# Mutating a nanobody against a DUF1493 family protein

The target was a DUF1493 family protein, possibly a single domain of it.

Target sequence: MSRISLATATPTTSLALVKFLHQRLGLSLSAAQGYLRRGAEGFFYSAKLFHNDHVQREQELRDILAFFNSAQVPLLIVETDPDEEWNGVAPEPLQDCTMPQEHLFNLLQAHEEGYQ

Starting nanobody, numbered sequentially along the chain: QVQLQESGGGLVQAGGSLRLSCAASGGIFDYANTAWFRQAPGKAREFAAGIRGKDGSTDYEDSVKGRFTISRDNAKNTMYLQMNSLKPEDTAVYYCAAVEGFVSDLSDLLRLADYWGKGTQVTVSS

Predicted starting complex, target first:
Amino acid sequence: MSRISLATATPTTSLALVKFLHQRLGLSLSAAQGYLRRGAEGFFYSAKLFHNDHVQREQELRDILAFFNSAQVPLLIVETDPDEEWNGVAPEPLQDCTMPQEHLFNLLQAHEEGYQ
Amino acid sequence: QVQLQESGGGLVQAGGSLRLSCAASGGIFDYANTAWFRQAPGKAREFAAGIRGKDGSTDYEDSVKGRFTISRDNAKNTMYLQMNSLKPEDTAVYYCAAVEGFVSDLSDLLRLADYWGKGTQVTVSS
């Protein structure tokens, strides 16, 4: 079971991306703009995969990947264990948990095929 | 700049009640997801209750279900935690947290919150 968190790899300003985040994910326009301008520190989406709501989460991720690919805006994709216990010690930096976009796409395709 | 401020903590006898408030400046509660976390001495900070800005749906940690009720007043930009039937094990610092981005599980605000309050102490004496 994995938690996937998404940010843009670098700060960006894009009306199309702001509108997409608002329309597809329900963020306010100002929040979407703020996340995009923060780049790698602005995680605008986080979800636990392969859970009770996996169909909805997987479709959201596919839509985000497709839109950002078409806009040629690189994503920072972080995978963490959501069940990891937090015991008051600072967690490992998120940049040590990154994965390539193709890896996430392949993971989503493999899961969809297995679920059929 | 969004700031969160908790209030309403204090000392209460077991079986008693408290109502915590988390006030936000900046108007973020219209769309933001918000939650209460608590941290007992020497223990990890843990999710207690959360409420989504979009549809008002709520989630509770099992140990507080039926005793705690989370709510929001978006006109006042304030989230509340009504705590009833308090027990000594509810003694903790209570923190409010908020995120404006999408989060599928409100307990994930522990790592993903954009904003945290400074905390308010709740002490339940036996």

Every structure and outcome here came from computation, not laboratory measurement.

## Step 1. Positions 31 and 114

Mutating the binder from Y to H at position 31 in CDR1 and D to E at position 114 in CDR3 was predicted to be strongly deleterious. In the parent sequence, the best design so far, Y31 touched target S28, while D114 hydrogen-bonded to target Y35 and formed a salt bridge with target R38. Glutamate keeps the charge but may reach too far. The variant had no reliable pose, and the parent was kept.

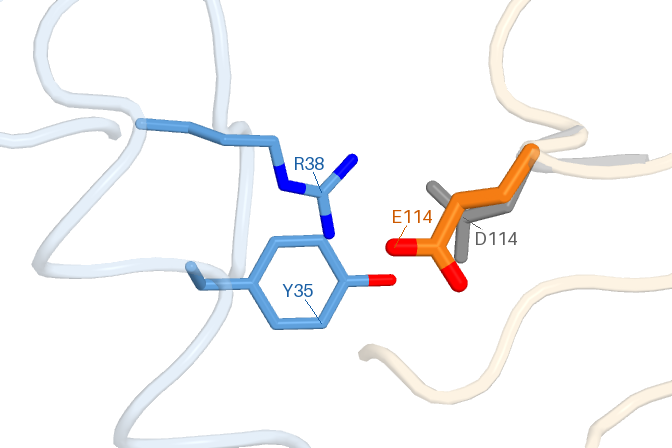
D to E at position 114, overlaid on the parent's pose near Y35 and R38, with the old side chain gray, the new one orange and target residues blue. The close-ups each come from a single predicted structure, whose polar contacts are dashed; the discussion ignores those that don't recur across predictions.

## Step 2. Positions 32 and 53

A to P at position 32 in CDR1, with G to A at position 53 in CDR2, was predicted to be beneficial. Neither position held a steady target contact before or after, although binder R111 newly packed against target W86. Both mutations restrict backbone freedom and may have steadied the loops. They were carried forward into the parent sequence.

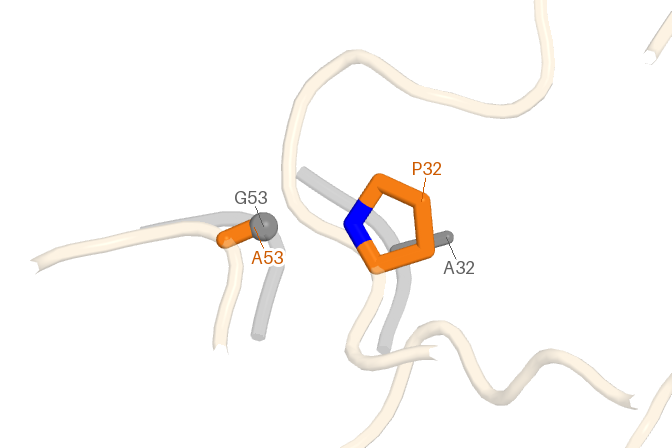
A to P at position 32 and G to A at position 53, with no target residue close enough to draw.

## Step 3. Positions 31 and 102

Y to H at position 31 and F to Y at position 102 in CDR3 were together predicted to be highly deleterious. H31 lost touch with target S28. Binder F102 had packed on target Y45, R57 and E60, its backbone paired with target F44 and S46. Y102 kept that pairing, reached target L25 and hydrogen-bonded to R57 and E60. Burying a hydroxyl can cost more than its bonds repay, but the histidine could equally have been responsible.

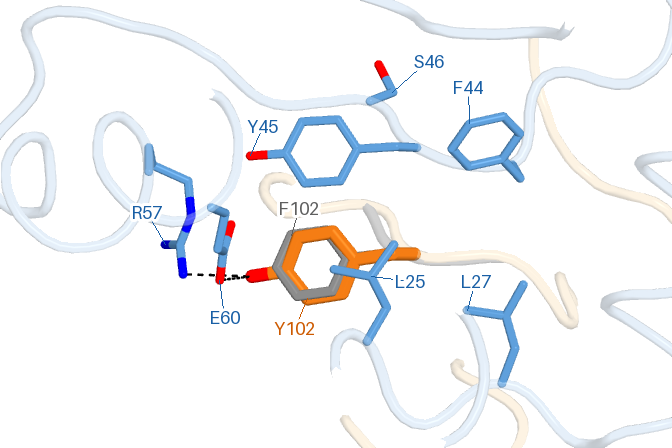
F to Y at position 102, with target L25, F44, Y45, S46, R57 and E60.

## Step 4. Positions 101 and 111

The CDR3 mutations G to F at position 101 and R to Y at position 111 were predicted to be severely deleterious, leaving no dependable pose. The backbone of binder G101 had hydrogen-bonded to target Y35, and R111 had rested on target W86 and L94. Removing a positive charge near target R3 might have seemed helpful, but the two rings may not have fitted.

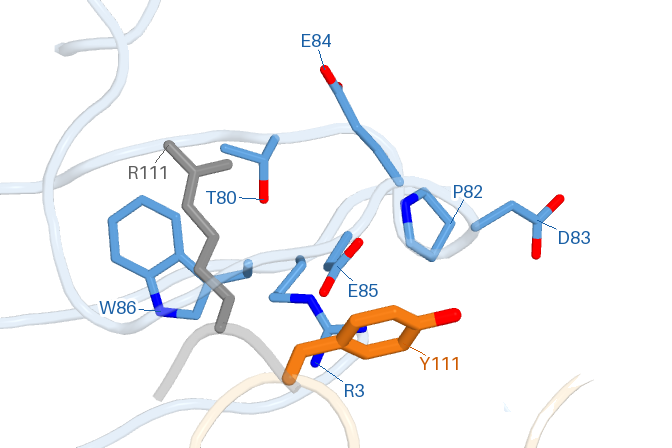
R to Y at position 111, with target R3, T80, P82 and W86.

## Step 5. Positions 101 and 112

For G to M at position 101 with L to G at position 112 in CDR3, the prediction was strongly deleterious. M101 kept the bond to target Y35 and packed among target Y35, F43, F44, Y45 and W86. Position 112 went from grazing target F43 and S46 to grazing W86 and N87. The binder shifted, however, and its D114 lost the salt bridge to target R38, suggesting that the added packing displaced the loop.

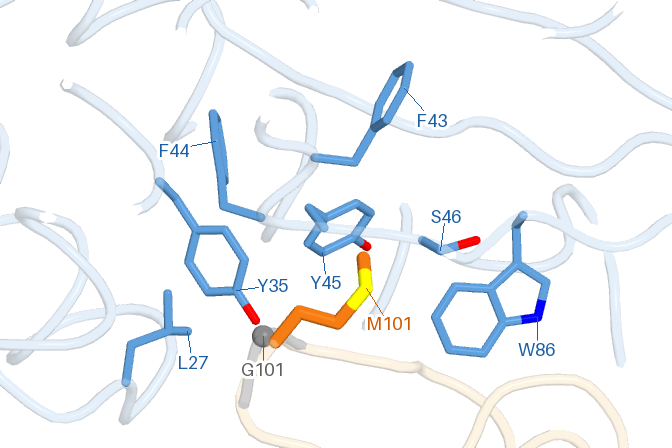
G to M at position 101, with target Y35, F43, F44, Y45 and W86.

## Step 6. Positions 102 and 112

Combining F to M at position 102 with L to T at position 112 was predicted to be very deleterious. No trustworthy pose emerged. Flexible methionine may have been a poor substitute for a flat ring against target Y45 and R57, while threonine offered less hydrophobic surface near target F43.

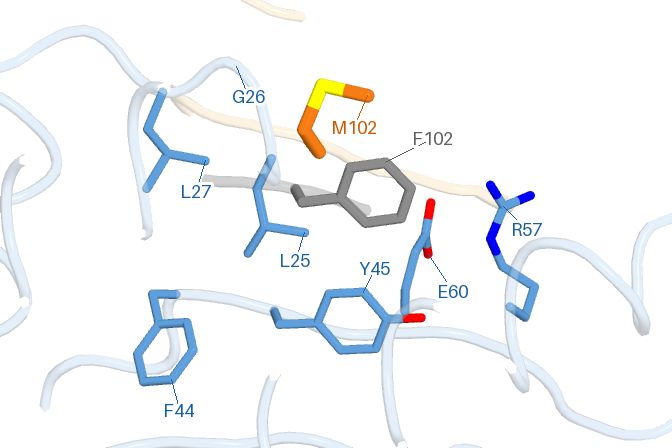
F to M at position 102, overlaid on the parent's pose near target Y45, R57 and E60.

## Step 7. Positions 31 and 112

Y to F at position 31 and L to F at position 112 were jointly predicted to be beneficial. F31 gave up the contact with target S28. Where leucine had only brushed the target, F112 packed on its R3, S5, F43 and L94, plausibly filling an underused patch. Binder R111 left target W86 and hydrogen-bonded to the backbone of target E92. Neither mutation was tested alone, and both joined the parent sequence.

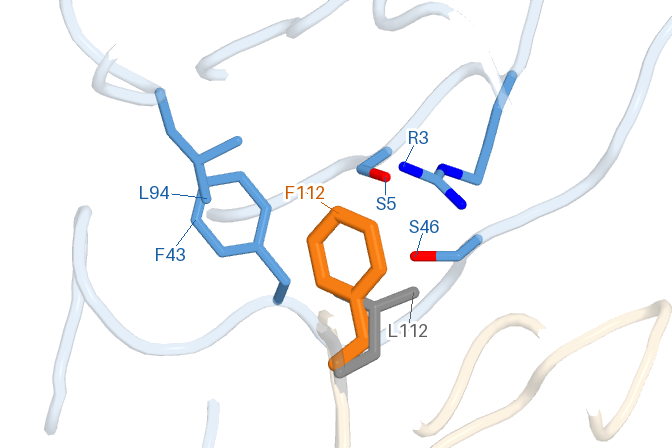
L to F at position 112, with target R3, S5, F43, S46 and L94.

## Step 8. Positions 105 and 107

In CDR3, D to G at position 105 plus S to V at position 107 was predicted to be strongly deleterious. Binder D105 had formed a salt bridge with target K48, which S107 only skimmed. The variant could not be placed reliably, perhaps because glycine removed that charge pairing and loosened the loop.

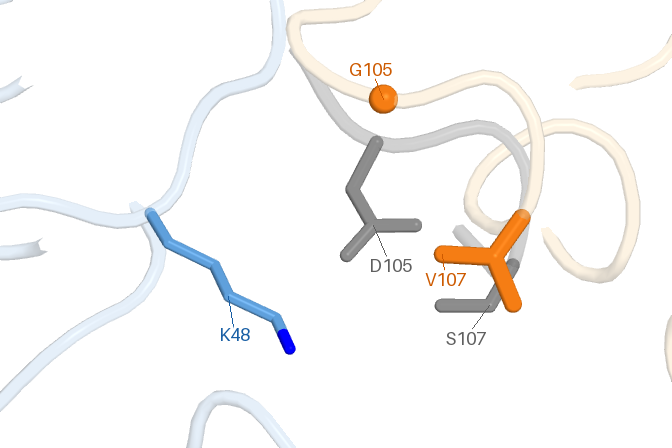
D to G at position 105 and S to V at position 107, with target K48.

## Step 9. Positions 101 and 114

G to M at position 101, paired with D to S at position 114, was predicted to be highly deleterious. M101 again lay among the target's aromatic residues, while short, uncharged S114 lost hold of target Y35 and R38. The pose moved, and binder D105 and D108 lost contacts with target K48. Extra hydrophobic packing apparently did not compensate for the lost charge pairs.

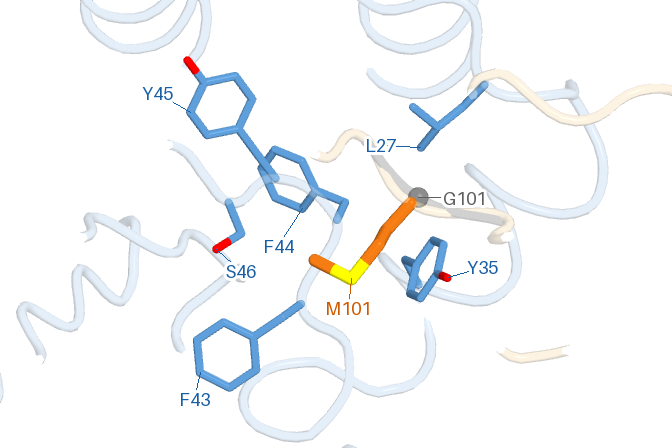
G to M at position 101, with target Y35, F43, F44 and Y45.

## Step 10. Positions 111 and 112

A strongly deleterious effect was predicted for R to N at position 111 with F to T at position 112. Binder R111 had reached target P91, E92 and L94, whereas N111 settled on target E85 and W86. T112 exchanged the ring's broad packing for contact with W86 alone, and binder D114 lost its salt bridge. The shorter side chains seemed unable to span the original surface.

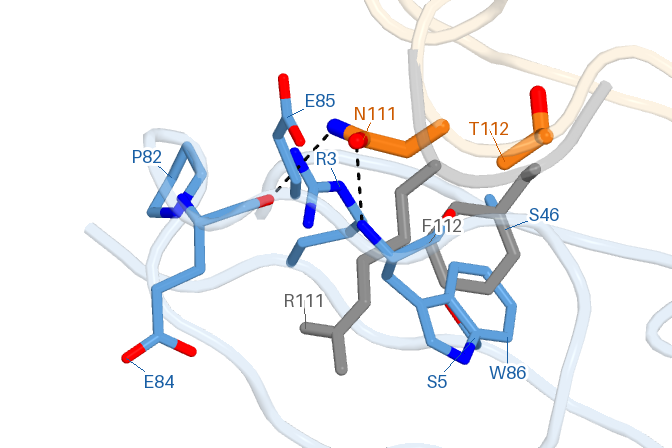
R to N at position 111 and F to T at position 112, with target R3, S5, E85 and W86.

## Step 11. Positions 104 and 112

S to T at position 104 in CDR3 and F to D at position 112 were predicted to be severely deleterious, with no convincing pose. Binder S104 had paired backbones with target S46, packed on A47 and hydrogen-bonded to the K48 backbone. An added methyl could crowd this close fit, while aspartate would face hydrophobic target F43 and L94.

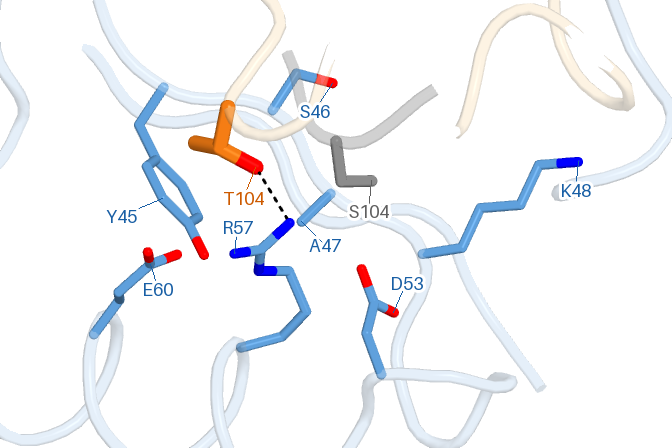
S to T at position 104, with target S46, A47 and K48.

## Step 12. Positions 110 and 114

Changing L to M at position 110 in CDR3 and D to A at position 114 was predicted to be very deleterious. The binding pose became uncertain. Methionine could in principle preserve leucine's packing on target W86, but alanine cannot bond to target Y35 or pair with R38, making it the likelier cause.

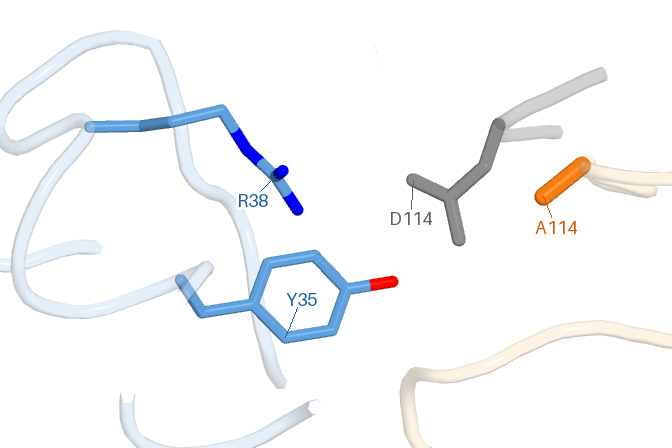
D to A at position 114, with target Y35 and R38.

## Step 13. Positions 100 and 110

Together, E to Y at position 100 in CDR3 and L to P at position 110 were predicted to be strongly deleterious. Position 100 traded target A31 for packing and a backbone hydrogen bond with Y35, while position 110 moved from target W86 to R3. Binder S104 and D105 lost their bonds to target K48, possibly because proline reshaped the loop.

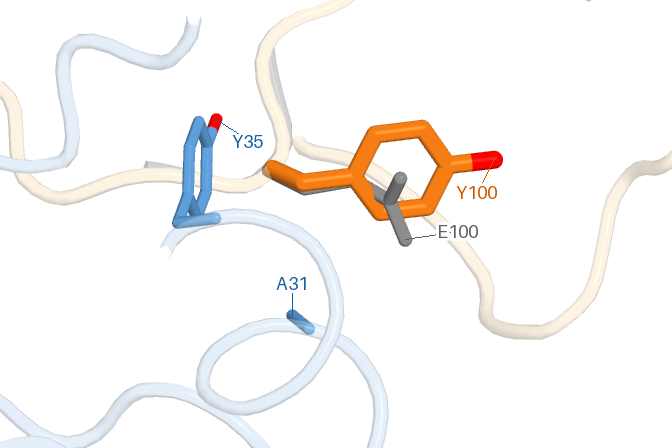
E to Y at position 100, with target A31 and Y35.

## Step 14. Positions 111 and 112

R to N at position 111, this time with F to D at position 112, was predicted to be highly deleterious and yielded no reliable pose. Aspartate might have paired with target R3, but the mutations replaced both binder side chains that had covered target L94 with short polar ones, probably sacrificing that packing.

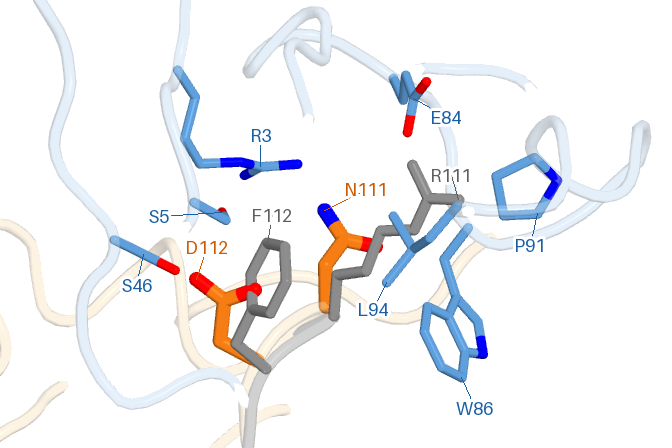
R to N at position 111 and F to D at position 112, overlaid on the parent's pose near target R3, S5, P91 and L94.

## Step 15. Positions 101 and 102

The pairing of G to M at position 101 and F to Y at position 102 was predicted to be strongly deleterious. M101 added aromatic neighbors, and Y102 hydrogen-bonded to target R57 and E60. Yet the binder moved, and its D105 and D108 lost contacts with target K48. Every variant carrying M101 shifted, suggesting that the original pose had little room there.

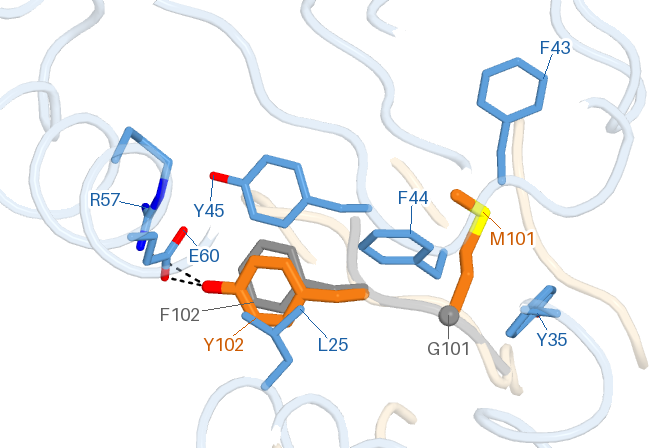
G to M at position 101 and F to Y at position 102, with target Y35, F43, Y45, R57 and E60.

## Step 16. Positions 107 and 108

S to A at position 107 with D to S at position 108, both in CDR3, was predicted to be deleterious, though less so than the earlier setbacks. A107 lost a faint contact with target K48. Binder D108 had formed salt bridges with target R3 and K48, whereas S108 only grazed R3. Binder D105 switched from K48 to R3, suggesting that one acid could not serve both.

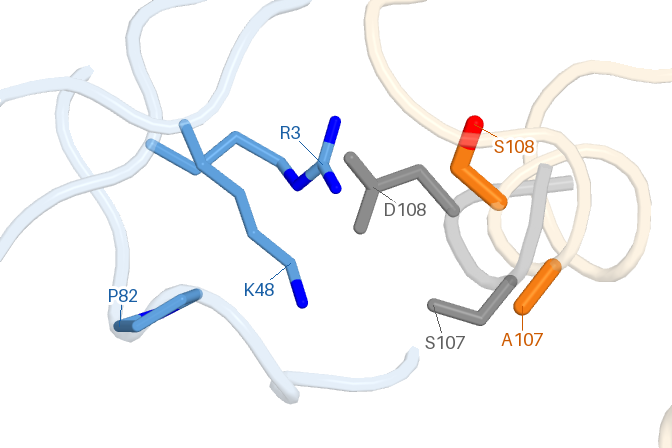
S to A at position 107 and D to S at position 108, with target R3 and K48.

## Step 17. Positions 101 and 102

G to W at position 101 and F to L at position 102 were predicted to be severely deleterious. No dependable pose was found. Tryptophan may have crowded the backbone's approach to target Y35, while leucine removed the ring that had lain against target Y45 and R57.

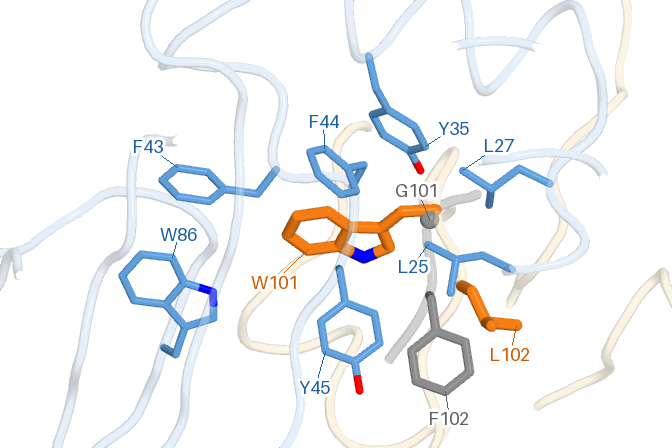
G to W at position 101 and F to L at position 102, with target Y35, F43, F44 and Y45.

## What this target wants from a binder

The best design came from step 7 and carried F31, P32, A53 and F112. It was predicted to be far better than the start, with a confidently modelled interface.

Final sequence: QVQLQESGGGLVQAGGSLRLSCAASGGIFDFPNTAWFRQAPGKAREFAAGIRAKDGSTDYEDSVKGRFTISRDNAKNTMYLQMNSLKPEDTAVYYCAAVEGFVSDLSDLLRFADYWGKGTQVTVSS

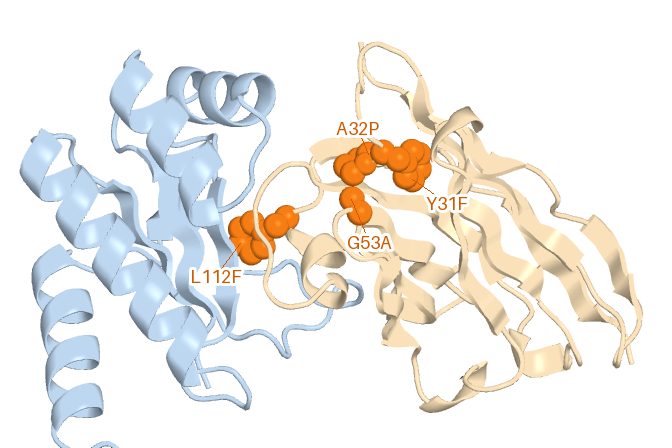
The final complex, with the target pale blue, the binder pale orange and side chains that differ from the start as orange spheres.

The predictions favored an interface carried by CDR3, although mutations always came in pairs, so each preference is an inference. They favored glycine at binder position 101, followed by F102 and a small S104 pairing backbones with the target strand at F44 and S46. Aspartates at 105 and 108 suited target R3 and K48, and another at 114 suited target Y35 and R38. Binder L110 covered target W86, the long R111 reached target P91, E92 and L94, and an aromatic F112 filled the patch by target F43.

The predictions disfavored bulk at 101, replacing the phenylalanine at 102, small or polar residues at 112, and altering those aspartates. New contacts repeatedly failed to help when the loop's existing charge pairs were lost.